# Designing a minibinder against LptC

The target was the LPS export ABC transporter periplasmic protein LptC from Flavobacteriales.

Target sequence: MNRPTHFLNFVAALILLLSLSCKENFAQLKTINQFDALPIGEADTIRVVYTEFAKTIAVLTAPKNIDYTNQPFPYSEFPNGVQVVLYDEYSKETHVKADYGIMYSKTSVVDLRGNVSITTPEGAVLNTSQLYWDINKEWVFTQEYFTFKNEDYDIAAYILDASRSFDKITTGPLVGNVLVEEE

Starting binder: MKIYQDKITVDGEEFYVVAVVDKEKIRVLVFTEEGEPVLVPVLPYPAKLPEGKPIPARYRFLETDYSPEKKEKIKKEALKFAKKVLKIALAQ

Here is the predicted structure of the unmutated complex.
């Protein structure tokens, strides 16, 4: 009953494999390169004030914004630099800078790139080449090399996962100095 | 800089995968349908993975109890997407 089916099954499997391979690769390439890759618009000299309960919590400034909110996962770009000033409940300022930014409008996540720095009002300084920042969760994270310095620490590593206040920090293997708090 | 995106499905749940391609690196972020970040795998430039080395993984999961198996499936799908984007970037 199954004698001829060995050959037919083999040939059918071979044809199916060839078909799947060709279709899969071609379809994947077409999906990635969709027609709607063009931006909706551009804006220059951006200043955006974020408020919560009638209180300013952040001010974003940038020379240029490019709007890609027509994408399935919408975003916009800051191709010529971005700065954000964050205000705590005592109006103390944290300064965030980068040469380039991507803001995902469906989430609170910002992707910062190029000479990225965060300076806290307590004088802590983070520097890296790339940083993800979840504004609502107040978390920052990267897999890039970073340096972080305050009164207690002077560290460098790859891979950071930290709260925005830097009271919780997880890193990859450390490279650099660790300052021990003493008199 | 070029940004690619797609949807993936793992165990009946849809996720967005977003790849940001720089000259030196491909970085992939995974979000739930609601936009919460789930996973951030990084692939180094020149967009080739080192042979025999584990991919450095840093991830943030929602406060959902994803099984270790589901987490691994999500990582595999993100890596597959990164490799597809890499083929496109190198074909230029």
């Amino acid at each position: 009953m199954n004698r001829p089916t060995h050959f037919l099954n083999f040939v059918a499997a071979l044809i199916l494999l060839l078909s799947l391979s060709c279709k899969e690769n071609f379809a994947q390439l077409k999906t990635i390169n969709q027609f709607d890759a063009l931006p909706i618009g551009e804006a220059d000299t951006i200043r955006v004030v974020y408020t919560e309960f009638a209180k300013t919590i952040a001010v974003l400034t940038a020379p240029k914004n490019i709007d890609y909110t027509n994408q399935p996962f919408p975003y916009s770009e800051f191709p010529n630099g971005v700065q954000v000033v964050l205000y705590d409940e005592y109006s103390k300022e944290t300064h965030v800078k980068a040469d380039y930014g991507i803001m995902y409008s469906k989430t609170s996540v910002v992707d910062l790139r190029g000479n990225v720095s965060i300076t806290t009002p307590e004088g802590a300084v983070l520097n890296t080449s790339q940083l993800y920042w979840d504004i609502n969760k107040e978390w920052v994270f990267t897999q890039e090399y970073f340096t972080f310095k305050n009164e207690d620490y002077d560290i460098a590593a790859y891979i950071l996962d930290a709260s925005r206040s830097f009271d919780k920090i997880t890193t990859g293997p450390l490279v650099g100095n660790v300052l021990v708090e003493e008199e | 800089m070029k940004i690619y995106q797609d949807k993936i499905t793992v165990d009946g749940e849809e996720f967005y995968v977003v790849a940001v391609v720089d000259k030196e690196k491909i970085r992939v972020l995974v979000f739930t349908e609601e936009g919460e970040p789930v996973l951030v795998p990084v692939l180094p430039y020149p967009a080739k993975l080192p042979e025999g080395k584990p991919i450095p993984a840093r991830y943030r999961f929602l406060e959902t109890d994803y099984s270790p198996e589901k987490k691994e499936k999500i990582k595999k799908e993100a890596l597959k997407f990164a490799k597809k984007v890499l083929k496109i970037a190198l074909a230029q």

All structures and binding effects described here were predicted by computation, not measured.

## The binder's sheet and its loops

The predicted effect of L29S, V42F, R60I and F81W together was much weaker binding. In the starting binder, strand residues L29 and V42 lay against target Y132 and Q143, respectively, while R60 met target F141 and formed a salt bridge with D161. Binder helix residue F81 had no consistent partner. The candidate could not be placed reliably, and no single substitution could be blamed. The starting design remained the template, the best design so far.

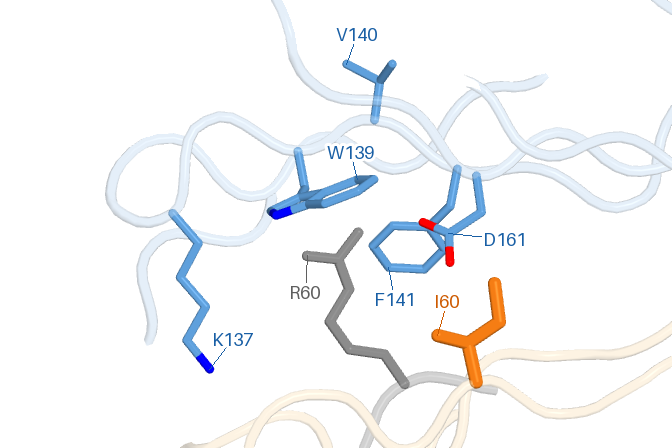
R60I laid onto the earlier pose, with the old side chain gray, the new one orange, and target residues including F141 and D161 blue. Only one of the repeated predictions is pictured each time, with dashes for its possible hydrogen bonds; a bond that most other predictions lack is treated as absent in the text.

The predicted outcome of R27H was a gain in binding. On the binder's third strand, arginine had paired with target E144 but also sat beside the positive R113. Histidine hydrogen-bonded to target R113 and Y132 and rested against Q130. A mostly neutral ring probably relieved repulsion while still offering polar contacts. This candidate became the template.

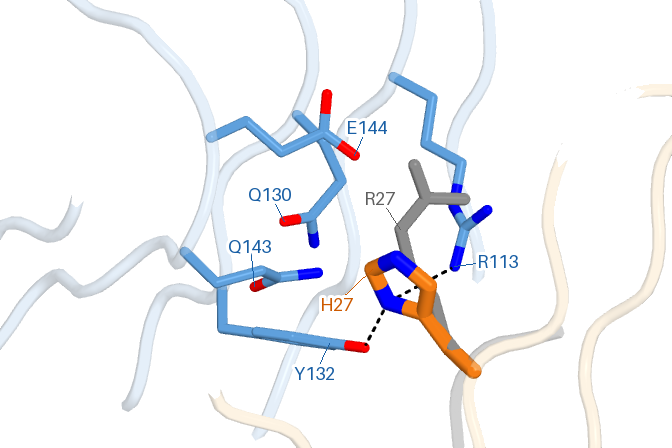
R27H among target R113, Q130, Y132 and E144.

The expected effect on affinity of V20L, E36W, P41R and P56L was detrimental. Binder L20 kept valine's contacts with target I102 and R113, whereas W36 merely leaned on target K137, where glutamate had made a salt bridge. Neither R41 nor L56 engaged the target consistently. Losing the charge pair may have mattered, although binder D22 gained one with target R113. None of the substitutions was kept.

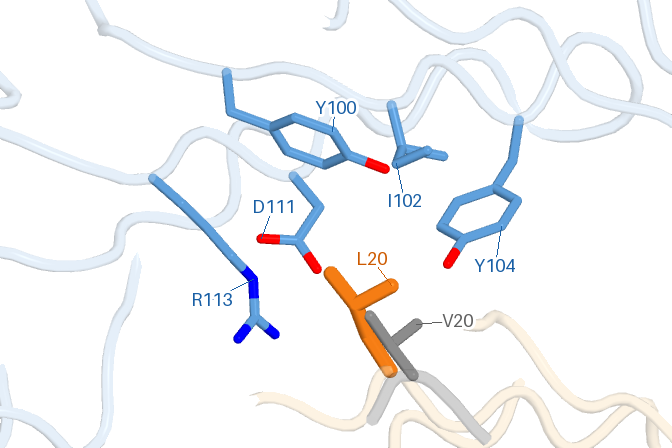
V20L near target I102 and R113.

The binder was changed by F31K, and severe impairment of predicted binding followed. On the third strand, phenylalanine had nestled against target F73, Y104 and T107. The lysine candidate gave no trustworthy arrangement, plausibly because a flexible, charged side chain suited this largely aromatic patch poorly. F31 stayed.

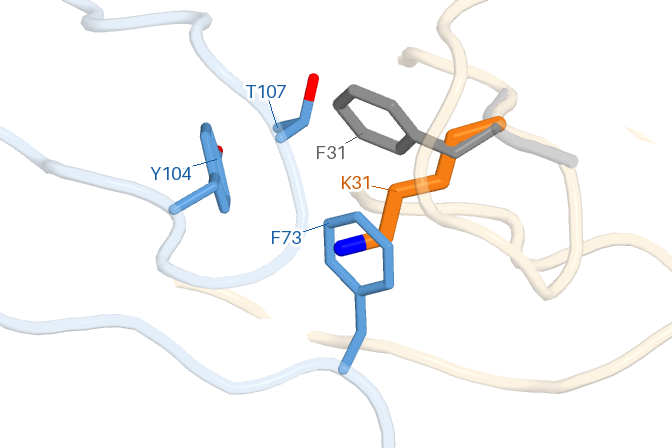
F31K laid onto the earlier pose beside target F73, Y104 and T107.

For D22L, the model predicted impaired binding. Both aspartate and leucine at this binder loop position only grazed target R113, so the contacts did not explain the loss. A negative charge near that arginine may have helped even at a distance. The template kept D22.

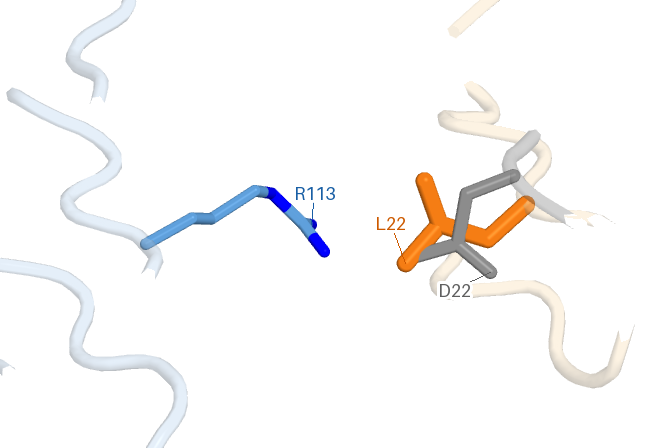
D22L beside target R113.

The computed effect of R60I alone was weaker binding. The binder's fifth-strand arginine had formed a salt bridge with target D161. Isoleucine lay against target F141 and D161 in a shifted pose, suggesting that nonpolar contact could not replace the charge pair. R60 was retained.

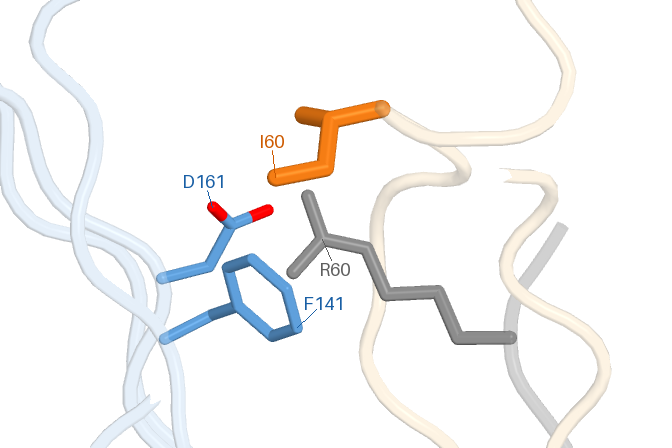
R60I near target F141 and D161, with the old binder laid onto the new pose.

## The binder's helix and the region around target D161

The predicted outcome of K84E was a gain in binding. Lysine on the binder's helix had made no persistent contact, whereas glutamate touched target I32, as did binder I88. The helix may have settled closer to the target, but no new salt bridge explained the benefit of reversing the charge, and binder E36 even approached the like-charged target D134. K84E joined R27H in the template.

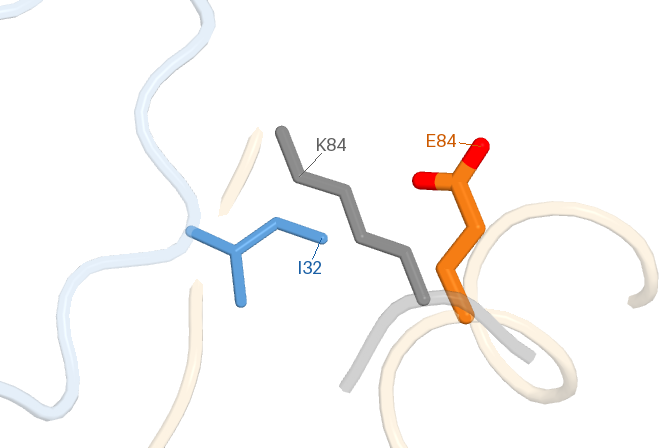
K84E beside target I32.

The expected effect on affinity of L62R was strongly detrimental. The binder's loop leucine had rested on target F141, while arginine met W139 and formed a salt bridge with D161. The pose shifted, binder K25 came near the like-charged target R113, binder H27 lost packing against R113 and E144, and binder F31 left target Y104. These disturbances apparently outweighed the new charge pair, and the candidate was dropped.

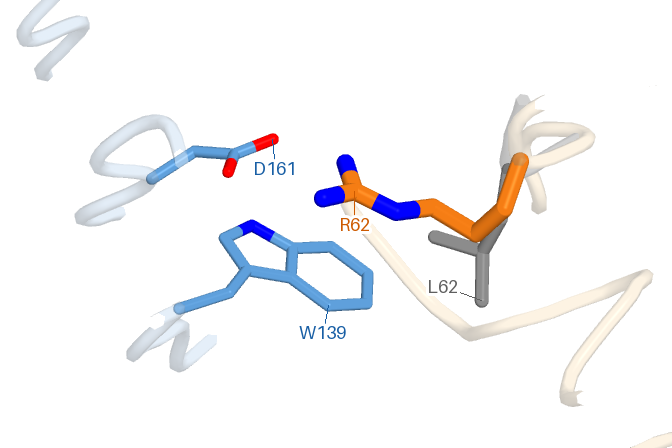
L62R near target W139 and D161, with the old binder laid onto the new pose.

The binder was changed by R60K, and what followed was impairment of predicted binding. In this template, R60 paired with target D161, touched I159, and hydrogen-bonded to Q143 and the backbone of L160. Lysine preserved the salt bridge but not those hydrogen bonds. Charge alone therefore seemed insufficient: arginine's broad guanidinium group can serve several partners at once. R60 stayed.

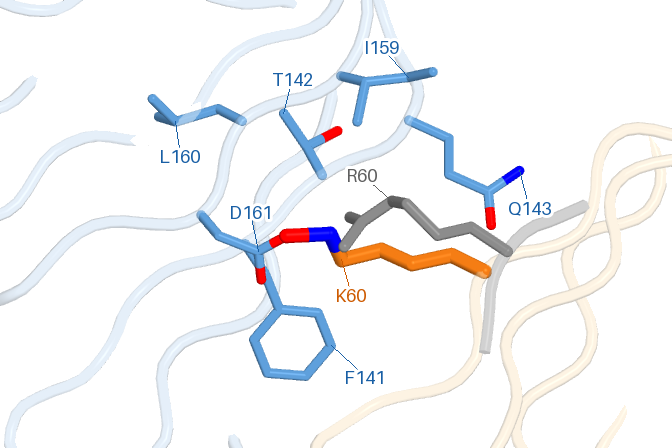
R60K among target Q143, I159, L160 and D161.

## The N-terminal strands

For Y4L, V18M, D22E and Q92N, the model predicted impaired binding. Binder position 4 exchanged target I32 for T31, Q34 and F35. Binder M18 kept valine's partners, target F73 and Y104, E22 gained a salt bridge to target R113, and position 92 remained unengaged. The pose shifted, however, and binder V40 and R58 lost hydrogen bonds to target Q143. Gains on one side may have been paid for on the other, and the template was unchanged.

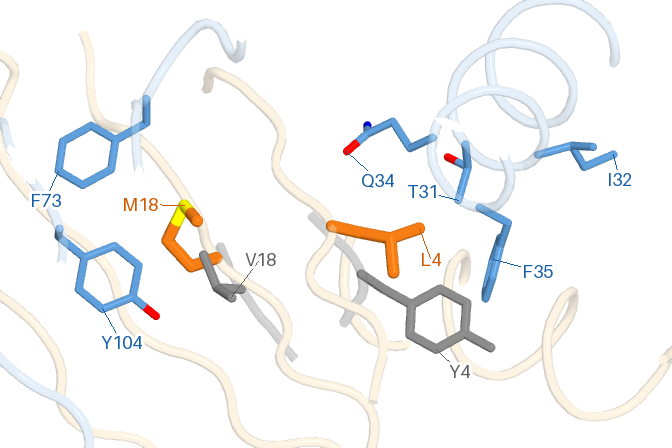
Y4L and V18M with target T31, I32, Q34, F35, F73 and Y104.

The modelled effect of I3T was much weaker binding. Isoleucine on the binder's first strand had spanned target Y75, E77 and I102, but threonine reached only Y75. Binder R58 and R60 also lost hydrogen bonds to target Q143. Both isoleucine and threonine suit strands, so threonine's smaller size and greater polarity were the more plausible causes. I3 was retained.

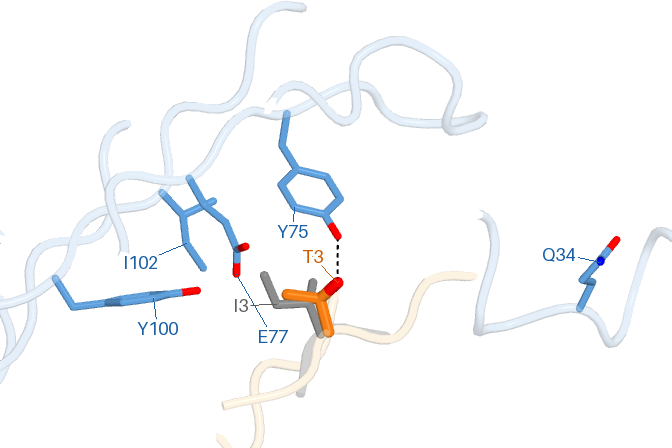
I3T near target Y75, E77 and I102.

The predicted outcome of M1A, D6V, E33A and R60N was a loss of binding. Binder A1 kept target Y100 but lost methionine's contact with R113, position 6 stayed unengaged, and the backbone of A33 hydrogen-bonded to target K106. N60 made none of arginine's contacts around target D161. That fitted the earlier losses at position 60, although its contribution was not isolated here. The candidate was set aside.

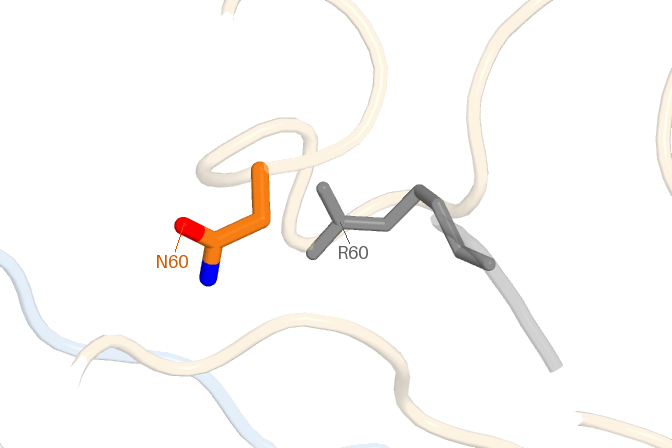
R60N with the old binder laid onto the new pose and no target residue close enough to be drawn.

## The target's aromatic patches and their charged borders

The expected effect on affinity of L62F was detrimental. Like leucine, phenylalanine lay against target F141, but binder V40 lost its own contact with F141, and binder F31 lost target Y104. The larger ring may have unsettled packing elsewhere without finding a new partner. It was not carried forward.

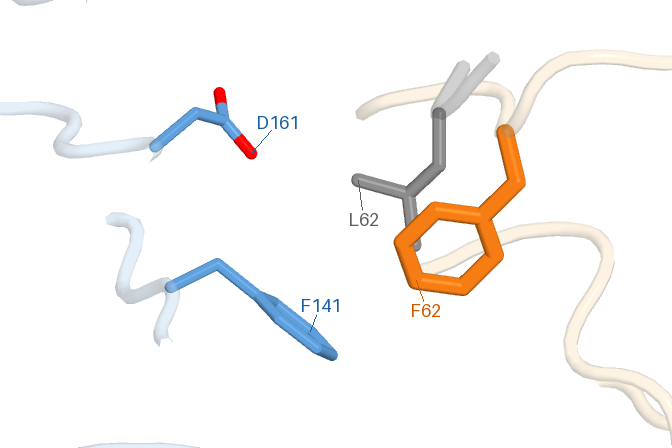
L62F beside target F141 and D161.

The binder was changed by L29H, F31Y, G35A and L62I, and a large impairment of predicted binding followed. In a shifted pose, binder H29 added target Y104 to its Y132 contact, and A35 pressed against target F73 and K106. Binder Y31 kept target F73 and T107 but lost Y104 and V109, while binder I62 no longer reached target F141. Added polarity in the aromatic region may have been costly, but the effects could not be separated. The template stood.

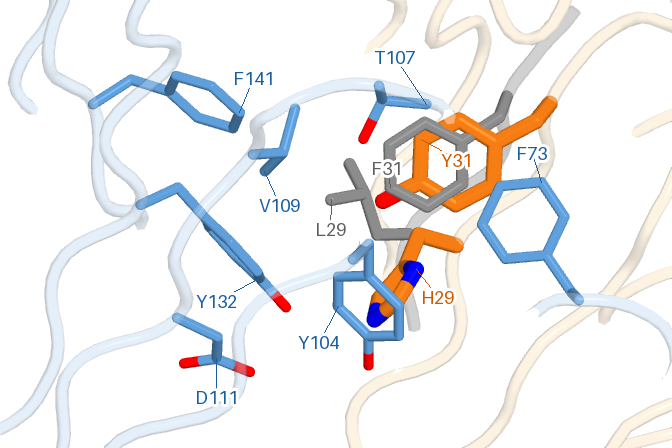
F31Y and L29H among target F73, Y104, T107, V109 and Y132.

For H27K, the model predicted greatly impaired binding. The template's histidine hydrogen-bonded to target R113 and E144. Lysine still touched target Q130 and formed a salt bridge with E144, but it lost R113 and the pose moved. As with the original arginine, a positive side chain seemed ill suited to a site next to target R113. H27 stayed.

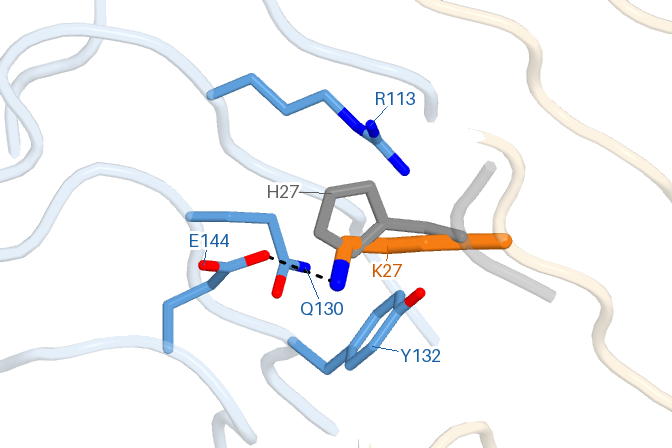
H27K among target R113, Q130, Y132 and E144.

The computed effect of V18Y was weaker binding. On the binder's second strand, tyrosine retained valine's contacts with target F73 and Y104, added Y75, and hydrogen-bonded to the backbone of F73 and P74. Yet binder F31 lost target F73, Y104 and V109. The larger side chain probably displaced a valuable neighbor, and V18 was kept.

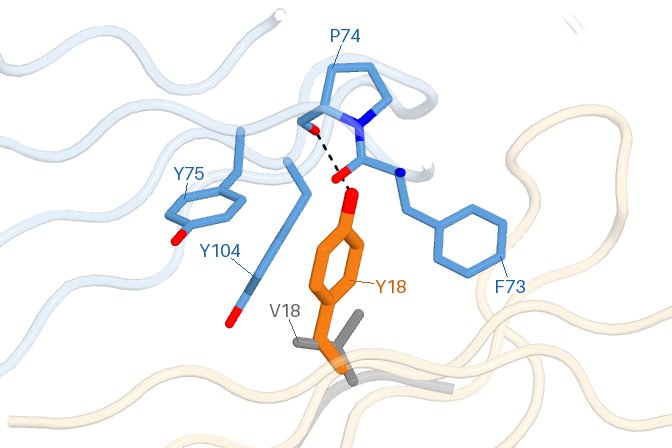
V18Y beside target F73, P74, Y75 and Y104.

The predicted outcome of D6G, P41M, R58K and L62R was a gain in binding. Binder positions 6 and 41 had no consistent partners before or after. Binder R58 had bonded to the backbone of target Q143 and paired with E144, whereas K58 only brushed Q143. Binder R62 kept leucine's contact with target F141 and added a salt bridge to D161. Since L62R alone had fared much worse, its effect apparently depended on the accompanying substitutions, though the contacts did not reveal which. All four entered the template.

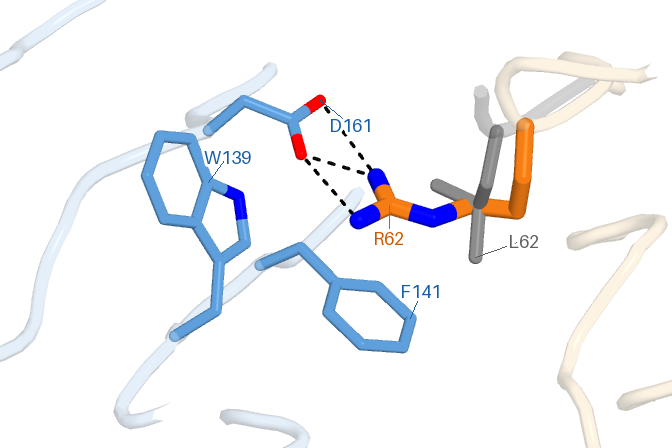
L62R near target W139, F141 and D161.

For E36D, no real effect on affinity was expected. Both glutamate and the shorter aspartate in this binder loop formed a salt bridge with target K137, suggesting that the loop could accommodate either length. The template kept E36.

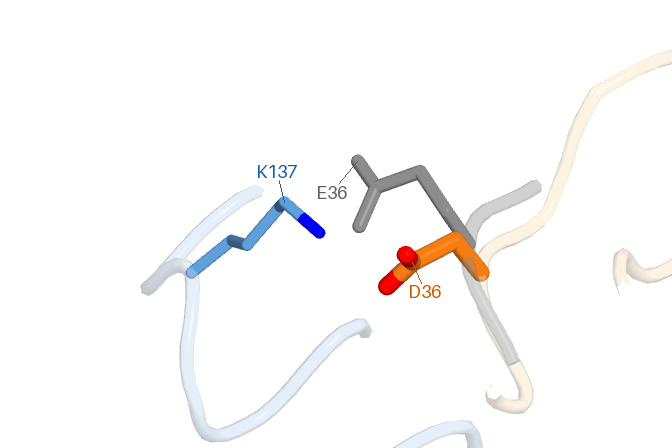
E36D beside target K137.

## What LptC wanted from a binder

The best design carried D6G, R27H, P41M, R58K, L62R and K84E. Its interface was modelled with confidence, and its predicted binding was far better than that of the starting design.

Final binder: MKIYQGKITVDGEEFYVVAVVDKEKIHVLVFTEEGEPVLVMVLPYPAKLPEGKPIPAKYRFRETDYSPEKKEKIKKEALKFAKEVLKIALAQ

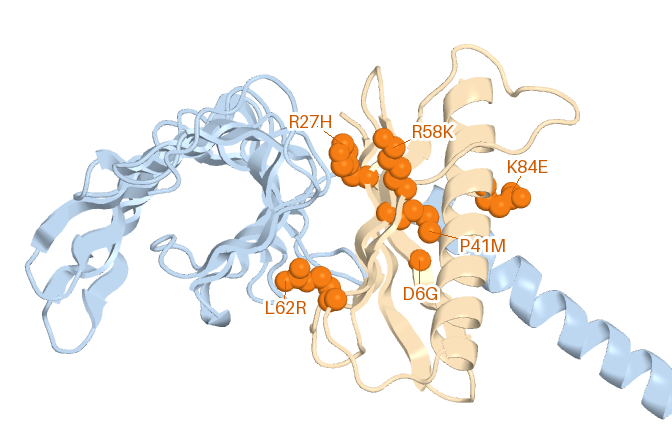
The whole final complex, with the target pale blue, the binder pale orange, and side chains that differ from the start as orange spheres.

The predictions favored a closely fitted hydrophobic center: binder I3 against target Y75 and I102, a compact V18 beside F73 and Y104, and the F31 ring across F73, Y104, T107 and V109. Binder L29 and V40 covered target Y132 and F141, although neither was tested alone.

Around that center, they favored histidine at binder position 27 next to target R113, and arginine at 60 for hydrogen bonding and pairing with target D161. Aspartate suited binder position 22 near target R113, and either acidic residue suited 36 opposite target K137. Glutamate was preferred to lysine at binder position 84, although in the final model the helix met target I32 through F81 and I88. Arginine at binder position 62 was favored only in combination.

The predictions argued against positive charge at binder position 27, lysine at 31, a smaller polar residue at 3, replacement of arginine at 60, and aromatic bulk at 18 or 62. New contacts often failed to pay when established ones were displaced.